Interviewer: How does the starting antibody Fv sit on its target, the phosphocarrier protein HPr from Halobacteria?

Target: MERIVEVVPDAGLHARPASQLVQAANRFDSEITVGRAGGGDAVGANSMLAVTGLSIEHGESVRITADGDDAEAALDELEALLTTPVEDEEEDSE

Starting design: VH: EVKLVESGGGLVKLGGSLKLSCAASGFTSRIILMSWVRQTPEKRLELVAAIFEENGRTYYPDTVKGLFTISRDNAKNTLYLQMSRLKSEDTALYYCTRYVLGKSPKTYDVYWGQGTSVTVSS VL: DIVLTQSTSSLSASLGDRVTITCRASQDVYLFLSWYQQRPDGTVKLLIYYTSKLASGVPSRFSGSGSGTDYSLTITNLEQEDIATYFCQQENSENLLTFGGGTKLEIK

Predicted starting complex, target first:
Amino acid sequence: MERIVEVVPDAGLHARPASQLVQAANRFDSEITVGRAGGGDAVGANSMLAVTGLSIEHGESVRITADGDDAEAALDELEALLTTPVEDEEEDSE
Amino acid sequence: EVKLVESGGGLVKLGGSLKLSCAASGFTSRIILMSWVRQTPEKRLELVAAIFEENGRTYYPDTVKGLFTISRDNAKNTLYLQMSRLKSEDTALYYCTRYVLGKSPKTYDVYWGQGTSVTVSS
Amino acid sequence: DIVLTQSTSSLSASLGDRVTITCRASQDVYLFLSWYQQRPDGTVKLLIYYTSKLASGVPSRFSGSGSGTDYSLTITNLEQEDIATYFCQQENSENLLTFGGGTKLEIK
């Protein structure tokens, strides 16, 4: 089961949005992967370094897959996380 | 069979410079992150530099920021650490590491080399 | 900075024993905690990532657990090859990786 989701948080899949995604994914029994929607290898959503290493930024689209009994609930929660702005600490914009 | 081989270590005077190399072979999986980790004489492990493969973003702890530079040559499958203005506390065994996708896209692995020794003396 | 403390620097056990190695973080690491084995010859291998996930090829007698600031590595049915130093590592804050001080395991 899969979904294509546009990343709304300003930080992209980095820092707090990535941490929240990985923590949420690991609460489900399904095997969950995330990857760039335009192609390339997917990574397990269970590693902070793997997720941030995709280098996915705000406004890009990701492909999320889930395989397991709770796959639909997992995709619903992960989609909600990625499409909801996250309140972050002020970034260094210099 | 995967291998990481560090080289370029040795004895160097305070304030000196040294460039370490890490040659990789046998890797077929996608690289996520490459790094240098040192083990001090007190056996503590410390990250000193990291580079993400996808976009080349780098990270340094404050202790070496502006002094160490990580770089890569993907054509040669080699990672580098340029060290400058070396201090006695930089004496350590320097490992290179590689974070990669595992046998499936849902897992990952981390590989370490054997290390190259750097001794900074007055 | 997140400081990881392994309160036991050295541990002795017998073959077949169950041993537990602890790691305490100075702040919540949100399960982003890994365990590494450093053998006496200096080779280092990933054992556990994300608190409890076994790395490829790691025997099931290794397990990890924990949450918040308190984490542990458990080795059951201890074997001679398990003589090593064990390090915890966090990968949560600011993309900086920090390590615990290590726990040296010896067979008596």
């Amino acid at each position: 089961m899969e979904r294509i989701v546009e990343v709304v948080p300003d930080a992209g899949l980095h820092a707090r949005p990535a941490s929240q995604l990985v923590q949420a994914a690991n609460r489900f029994d399904s095997e969950i992967t995330v990857g760039r929607a335009g192609g390339g290898d997917a990574v397990g959503a269970n590693s902070m370094l793997a997720v941030t290493g995709l280098s996915i930024e705000h406004g890009e689209s990701v492909r999320i897959t889930a395989d397991g009994d709770d796959a639909e609930a997992a995709l619903d929660e992960l989609e909600a996380l990625l499409t909801t702005p996250v309140e972050d600490e002020e970034e260094d914009s210099e | 069979e995967v291998k990481l081989v560090e080289s370029g270590g040795g004895l160097v005077k305070l304030g000196g410079s040294l460039k370490l190399s890490c040659a990789a072979s046998g890797f077929t999986s996608r690289i996520i992150l490459m790094s240098w980790v040192r083990q001090t004489p007190e056996k503590r492990l410390e990250l000193v530099a990291a580079i993400f493969e996808e976009n080349g973003r780098t990270y340094y702890p404050d202790t070496v920021k502006g002094l160490f530079t990580i770089s890569r040559d993907n054509a040669k499958n080699t990672l580098y650490l340029q060290m400058s203005r070396l201090k006695s506390e930089d004496t350590a065994l320097y490992y290179c590491t590689r974070y990669v996708l595992g046998k499936s896209p849902k897992t990952y692995d981390v590989y370490w080399g054997q290390g190259t020794s750097v001794t900074v003396s007055s | 900075d997140i400081v990881l403390t392994q309160s036991t620097s050295s541990l002795s056990a017998s073959l077949g024993d169950r041993v537990t190695i602890t790691c305490r973080a100075s702040q919540d690491v949100y399960l982003f905690l890994s365990w590494y084995q450093q053998r006496p010859d200096g080779t280092v291998k990933l054992l556990i990532y994300y608190t409890s996930k076994l790395a490829s090829g790691v025997p099931s007698r290794f397990s990890g657990s924990g949450s918040g600031t308190d984490y542990s590595l458990t080795i059951t049915n201890l074997e001679q090859e398990d003589i090593a130093t064990y390090f915890c590592q966090q990968e949560n804050s600011e993309n900086l990786l920090t390590f615990g001080g290590g726990t040296k395991l010896e067979i008596k």

Designer: Every structure here is computed, and every verdict on binding comes from a predicted interface, with nothing measured. HC and LC mark the binder's heavy and light chains, each numbered sequentially; unmarked residues are the target's.

HC Leu33, Phe52 and Tyr99 join LC Glu91 and Leu97 around the target's helical Leu49. LC aromatics meet the helix bearing Val22, Gln23 and Asn26, while HC CDR3 reaches the strand at Glu31 and Thr33.

Interviewer: LC Glu94Asp shortens a residue with no stable target contact. Does predicted binding drop?

Designer: No, it holds steady. The aspartate grazes Ala15, and LC Glu91 loses its hydrogen bond to Leu49. The position seems peripheral, and the starting design stays.

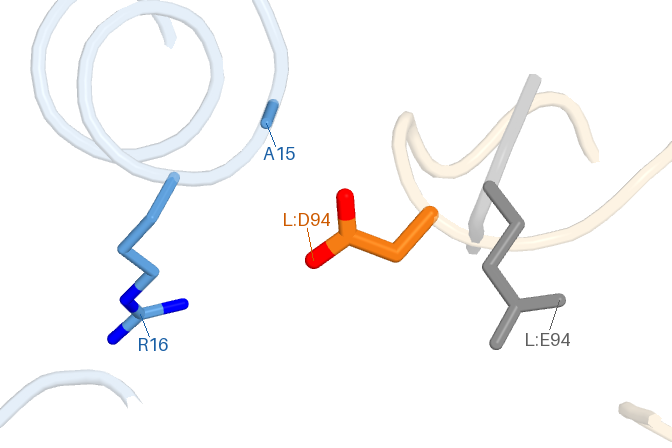
LC Glu94Asp near target Ala15 and Arg16, with the old side chain gray, the new orange and target residues blue. In every panel, a dashed line is a polar contact in that particular model; the discussion ignores those that don't recur across predictions.

Interviewer: HC Arg30 hydrogen-bonds to Asp41's backbone, and HC Tyr108 rests on Ser47. Would HC Arg30Ser with Tyr108Val disrupt binding?

Designer: No, modelled binding looks undisturbed. The serine also bonds to Asp41, perhaps compensating, while the valine only brushes Ser47. Neither is kept.

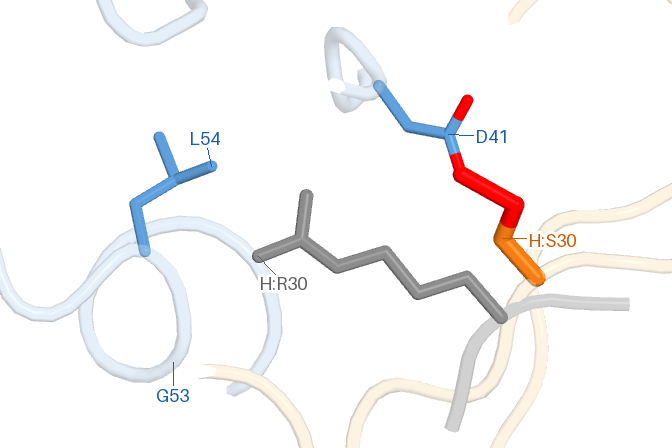
HC Arg30Ser near target Asp41, Gly53 and Leu54.

Interviewer: HC Glu54 forms a salt bridge with Arg36 and touches Ser55. Is HC Glu54Pro an improvement?

Designer: No, predicted binding is neither better nor worse, so glutamate stays. Proline merely skims Gly53, suggesting that the salt bridge adds little.

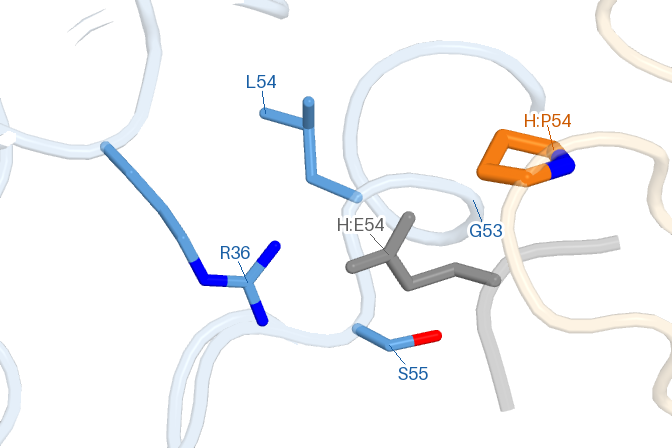
HC Glu54Pro near target Arg36, Gly53 and Ser55.

Interviewer: HC Leu101 lies against Asp41 and Val43, and LC Lys53 against Asn46. Does HC Leu101Glu with LC Lys53Arg beat the best design so far?

Designer: Yes, it is the better predicted binder, and both carry forward. The pose shifts: the arginine hydrogen-bonds to Asn26's side chain and backbone, while the glutamate grazes Gly44. Arginine's multiple donors may suit that site, but neither replacement is tested alone.

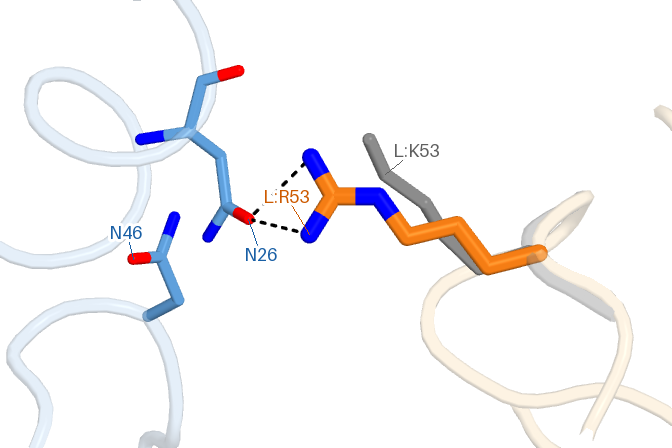
LC Lys53Arg near target Asn26 and Asn46, with the old binder overlaid on the new pose.

Interviewer: HC Pro105 now sits against Thr33. Pick the word for binding with HC Pro105Lys: stronger or weaker?

Designer: Stronger, by prediction, so it is kept. The lysine lies along Glu31, Thr33 and Gly44 and hydrogen-bonds to Ala42's backbone, while its own backbone bonds to Glu31. Reach, positive charge near an acid, and a backbone NH that proline lacks could all help.

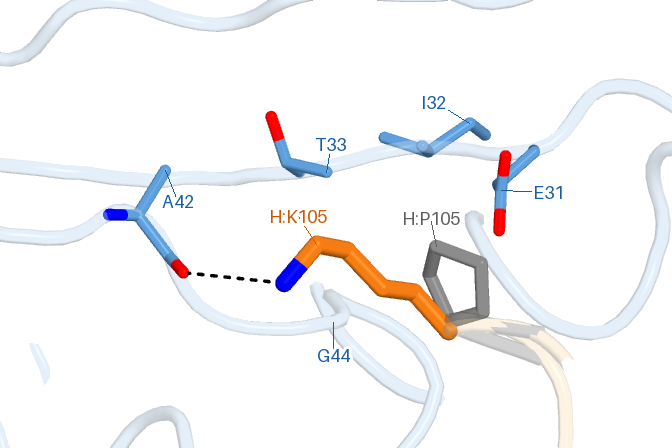
HC Pro105Lys near target Glu31, Thr33, Ala42 and Gly44.

Interviewer: HC Lys105Pro reverses that, alongside HC Arg30Ser, where the arginine now touches Asp41 and bonds to Ala42's backbone. Does binding drop?

Designer: Yes, predicted binding drops, and both are discarded. The serine has no lasting contact, and the proline meets only Glu31. Losing the lysine's bonds is a likely cause, though the serine may contribute.

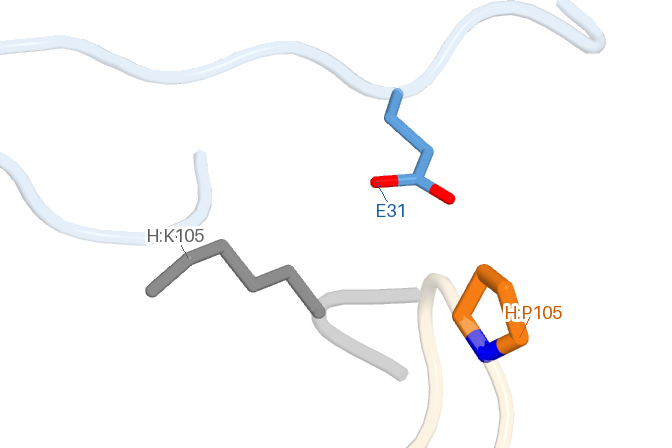
HC Lys105Pro near target Glu31, with the old binder overlaid on the new pose.

Interviewer: HC Arg57 hydrogen-bonds to Ser55 and Thr52's backbone, and LC Tyr50 leans on Asn26. Would HC Arg57Lys with LC Tyr50Leu disrupt binding?

Designer: Yes, modelled binding is badly disrupted, so neither stays. The lysine only brushes Ser55, the leucine still meets Asn26, and LC Tyr30 loses its backbone bond to Gln23. Either the lost bonds or the missing aromatic ring could be responsible.

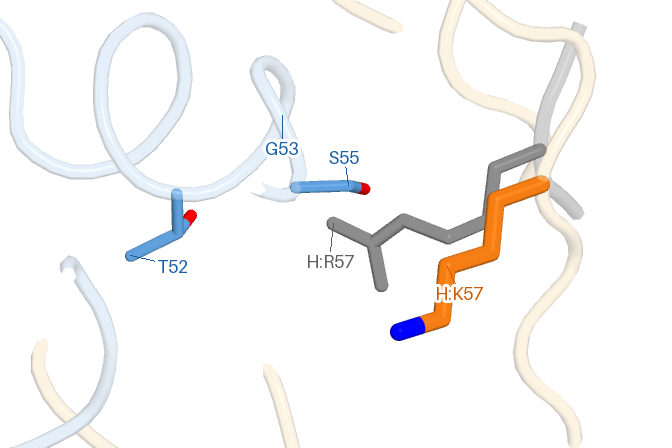
HC Arg57Lys near target Thr52, Gly53 and Ser55.

Interviewer: In this pose, HC Glu54 lies close to the similarly charged Asp41. Does HC Glu54Pro improve binding here?

Designer: No, the prediction is about the same, and it is not adopted. Proline removes the like-charge pairing and HC Phe52 gains contacts, but HC Asn55 and Arg57 lose hydrogen bonds. These effects may cancel.

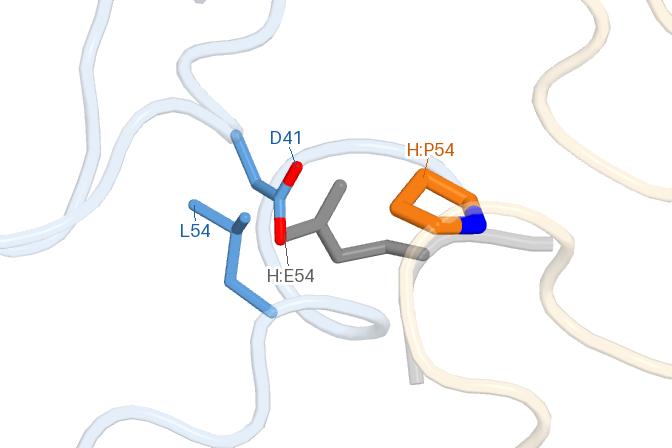
HC Glu54Pro near target Asp41 and Leu54.

Interviewer: HC Lys105Arg changes the residue spanning Glu31, Thr33, Ala42 and Gly44, and LC Asn95Glu changes one without stable contact. Is this variant better than the best design so far?

Designer: Yes, it is expected to bind better, and both carry forward. The arginine keeps Thr33 and the Ala42 bond, while the glutamate finds no steady partner. HC Glu54 now meets Leu54 and no longer crowds Asp41, which may help, but the contacts don't clearly explain the gain.

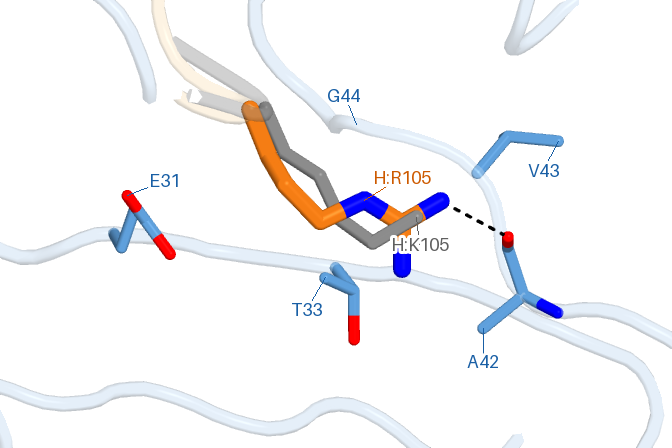
HC Lys105Arg near target Glu31, Thr33 and Ala42.

Interviewer: HC Arg57Asn and Arg105Pro replace the arginine at Thr52 and Ser55 and the one at Thr33 and Ala42. Stronger or weaker?

Designer: Far weaker in the prediction, so both arginines stay. Asparagine just reaches Ser55, and proline grazes Glu31. Proline's poor showing fits the earlier variants, though its share of this loss is uncertain.

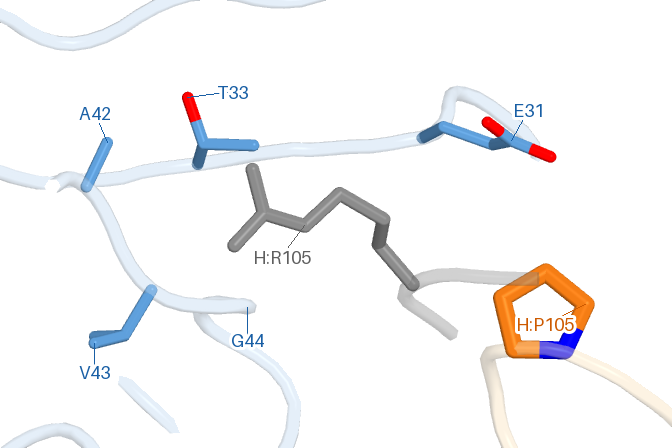
HC Arg105Pro near target Glu31, Thr33 and Ala42.

Interviewer: HC Phe52 covers Gly53, and HC Ser104 brushes Glu31. Would HC Phe52Ala with Ser104Gly bind weaker than the best design so far, or stronger?

Designer: Much weaker is the expectation, and neither is kept. Neither new residue holds a contact, and HC Arg105 trades Thr33 and Ala42 for a salt bridge with Glu31. Losing the ring may leave a gap, while glycine may loosen the loop.

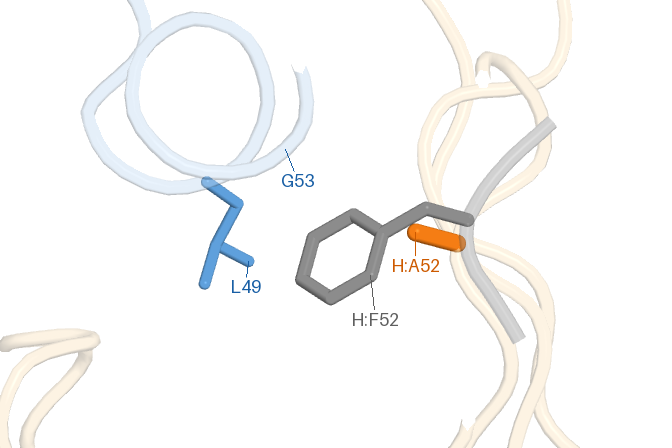
HC Phe52Ala near target Leu49 and Gly53.

Interviewer: HC Tyr99 presses against Leu49, and HC Tyr108 against Ser47. Judge HC Tyr99Leu with Tyr108Asn: does binding drop?

Designer: Yes, computed binding drops, so the tyrosines remain. Leucine still meets Leu49, while asparagine scarcely reaches Ser47. A broad ring may cover Leu49 better, but this pair cannot separate the effects.

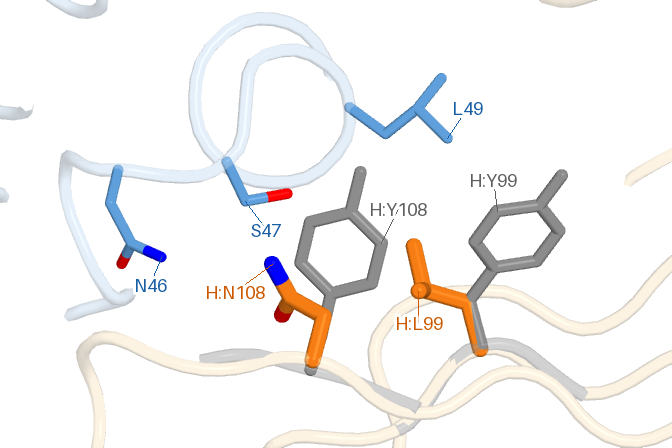
HC Tyr99Leu and Tyr108Asn near target Asn46, Ser47 and Leu49.

Interviewer: HC Glu54 touches Val43 and Leu54, and HC Arg57 still bonds to Thr52 and Ser55. Would HC Glu54Ala with Arg57Lys disrupt binding?

Designer: No, predicted binding looks undisturbed, though neither is adopted. Both retain only glancing contacts, so the arginine's bonds seem dispensable here. That points toward LC Tyr50Leu in the earlier loss, although the background differs and the alanine could be compensating.

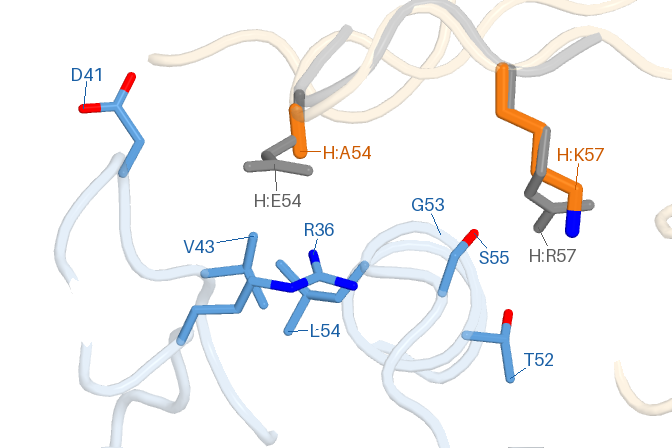
HC Glu54Ala and Arg57Lys near target Val43, Thr52, Leu54 and Ser55.

Interviewer: HC Glu54Pro changes that same neighbor of Val43 and Leu54, and HC Arg105Gly removes the side chain at Thr33 and Ala42. An improvement?

Designer: No, a predicted regression, and both are dropped. Proline grazes Val43, and glycine only skims Glu31, Gly44 and Asn46. Since this proline is tolerated in earlier variants, the missing arginine is the likelier cause.

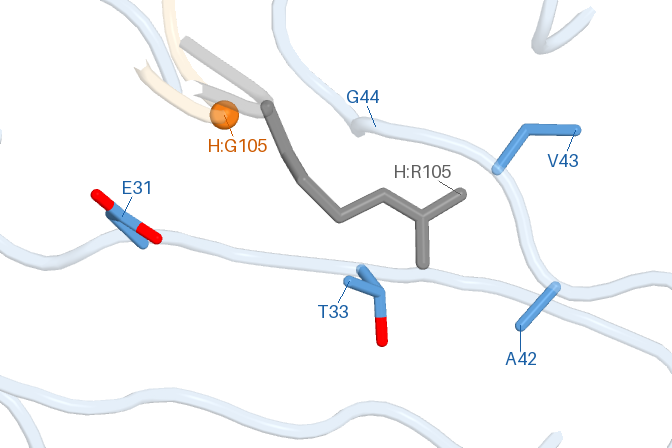
HC Arg105Gly near target Glu31, Thr33, Ala42 and Gly44.

Interviewer: HC Arg57Gln and Arg105Asn put amides where arginines meet Thr52 and Ser55, and Thr33 and Ala42. Does this outdo the best design so far?

Designer: No, it is modelled as a far poorer binder and set aside. Glutamine keeps the Ser55 bond, while asparagine bonds to target Ile32's backbone and touches Gly44. Hydrogen bonding alone seems insufficient; length or positive charge may matter against this acidic target.

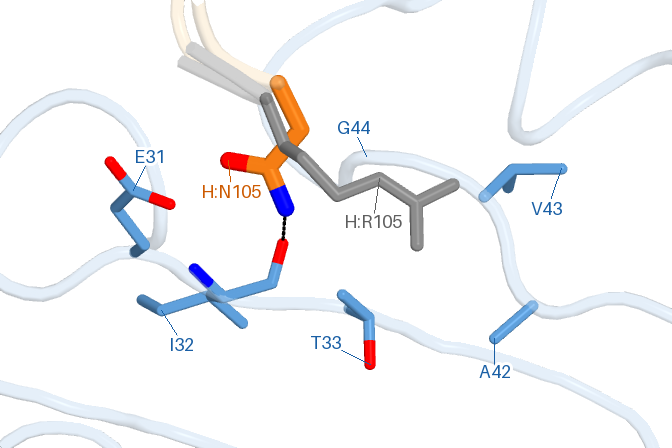
HC Arg105Asn near target Ile32, Thr33, Ala42 and Gly44.

Interviewer: HC Asn55 bonds to Gly53's backbone. HC Lys106 bonds to the backbones of Phe28 and Ser30 and touches Asp29, Glu31 and Asn46. Which word fits HC Asn55Ser with Lys106Asn: stronger or weaker?

Designer: Weaker, by a wide predicted margin, so neither stays. The serine preserves the Gly53 bond. The asparagine bonds to Asp29, Ser30 and Asn46 but lacks the lysine's packing, and HC Arg105 loses its Ala42 bond. Losing a long cation beside acidic residues is the likelier cause, though it isn't isolated.

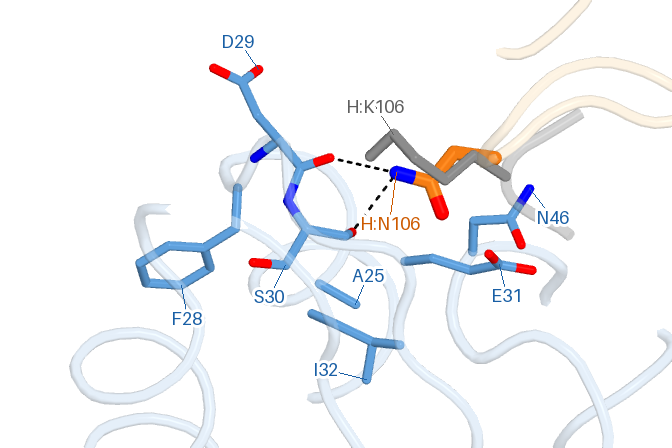
HC Lys106Asn near target Phe28, Asp29, Ser30, Glu31 and Asn46.

Interviewer: HC Tyr108Glu replaces the ring on Ser47. Would this variant bind weaker or stronger?

Designer: Probably neither; the predictions are roughly equal, and tyrosine stays. Glutamate makes no stable contact, so touching Ser47 seems optional. That casts suspicion on HC Tyr99Leu in the earlier pair.

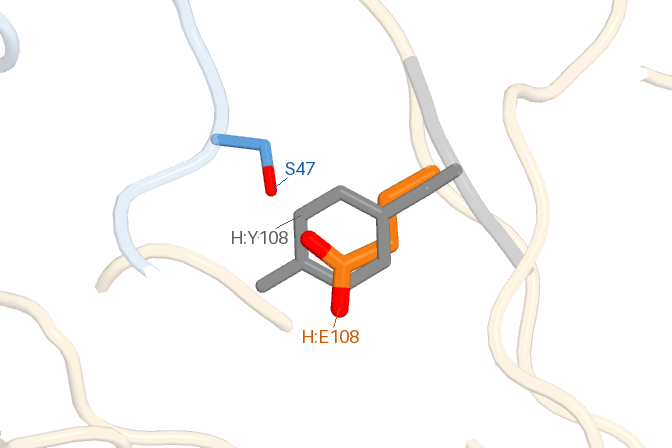
HC Tyr108Glu near target Ser47.

Interviewer: HC Phe52Ser replaces the ring over Gly53. Does binding drop?

Designer: Yes, predicted binding drops, so phenylalanine stays. Serine hardly reaches Gly53, and LC Tyr30 loses its bond to Gln23. Glycine leaves the target's backbone exposed, and a flat ring probably covers it better than a small polar group.

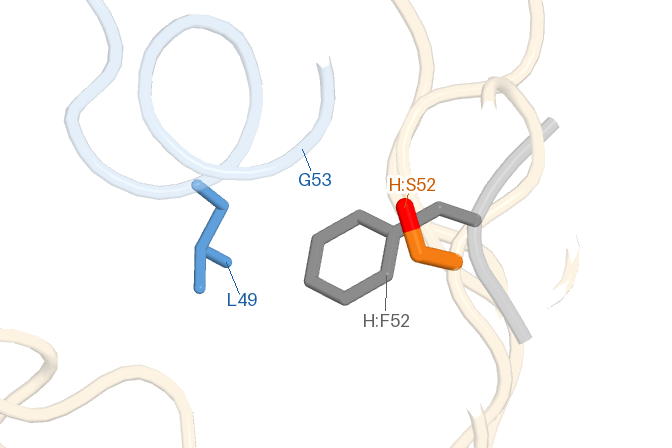
HC Phe52Ser near target Leu49 and Gly53.

Interviewer: Which design comes out best overall?

Designer: The one carrying HC Leu101Glu and Pro105Arg with LC Lys53Arg and Asn95Glu. It is predicted to bind far better than the start, with moderate confidence in its interface.

Final design: VH: EVKLVESGGGLVKLGGSLKLSCAASGFTSRIILMSWVRQTPEKRLELVAAIFEENGRTYYPDTVKGLFTISRDNAKNTLYLQMSRLKSEDTALYYCTRYVEGKSRKTYDVYWGQGTSVTVSS VL: DIVLTQSTSSLSASLGDRVTITCRASQDVYLFLSWYQQRPDGTVKLLIYYTSRLASGVPSRFSGSGSGTDYSLTITNLEQEDIATYFCQQENSEELLTFGGGTKLEIK

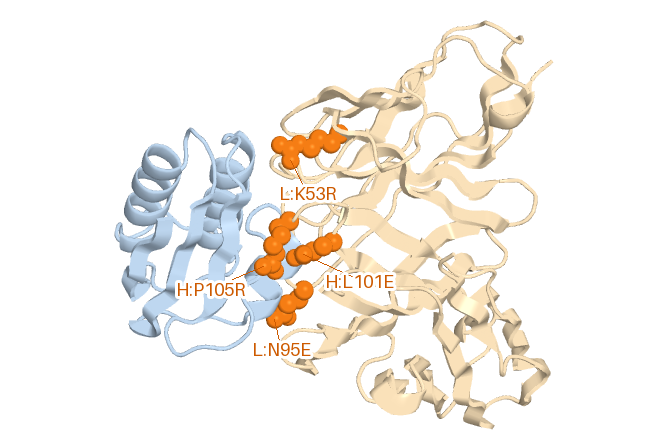
The final complex, with the target pale blue, the binder pale orange and side chains that differ from the start as orange spheres.

Interviewer: What does this target want from a binder?

Designer: The predictions most clearly favor a long, positive side chain at HC 105, reaching Thr33 and Ala42's backbone, and an aromatic ring at HC 52 over Gly53. Single replacements support both.

On the weaker evidence of paired replacements, they favor HC Lys106 beside Asp29 and Glu31, HC Tyr99 in the cluster around Leu49, and LC Tyr50 and Arg53 at Asn26. HC 54 and 108 and LC 94 look tolerant. HC 57 can accept lysine, while its neutral replacements appear only in pairs that fare badly.

The predictions argue against proline, glycine or a short amide at HC 105 and against small residues at HC 52. More tentatively, they disfavor swapping HC Tyr99 or LC Tyr50 for leucine, or stripping positive charge from the tip of HC CDR3.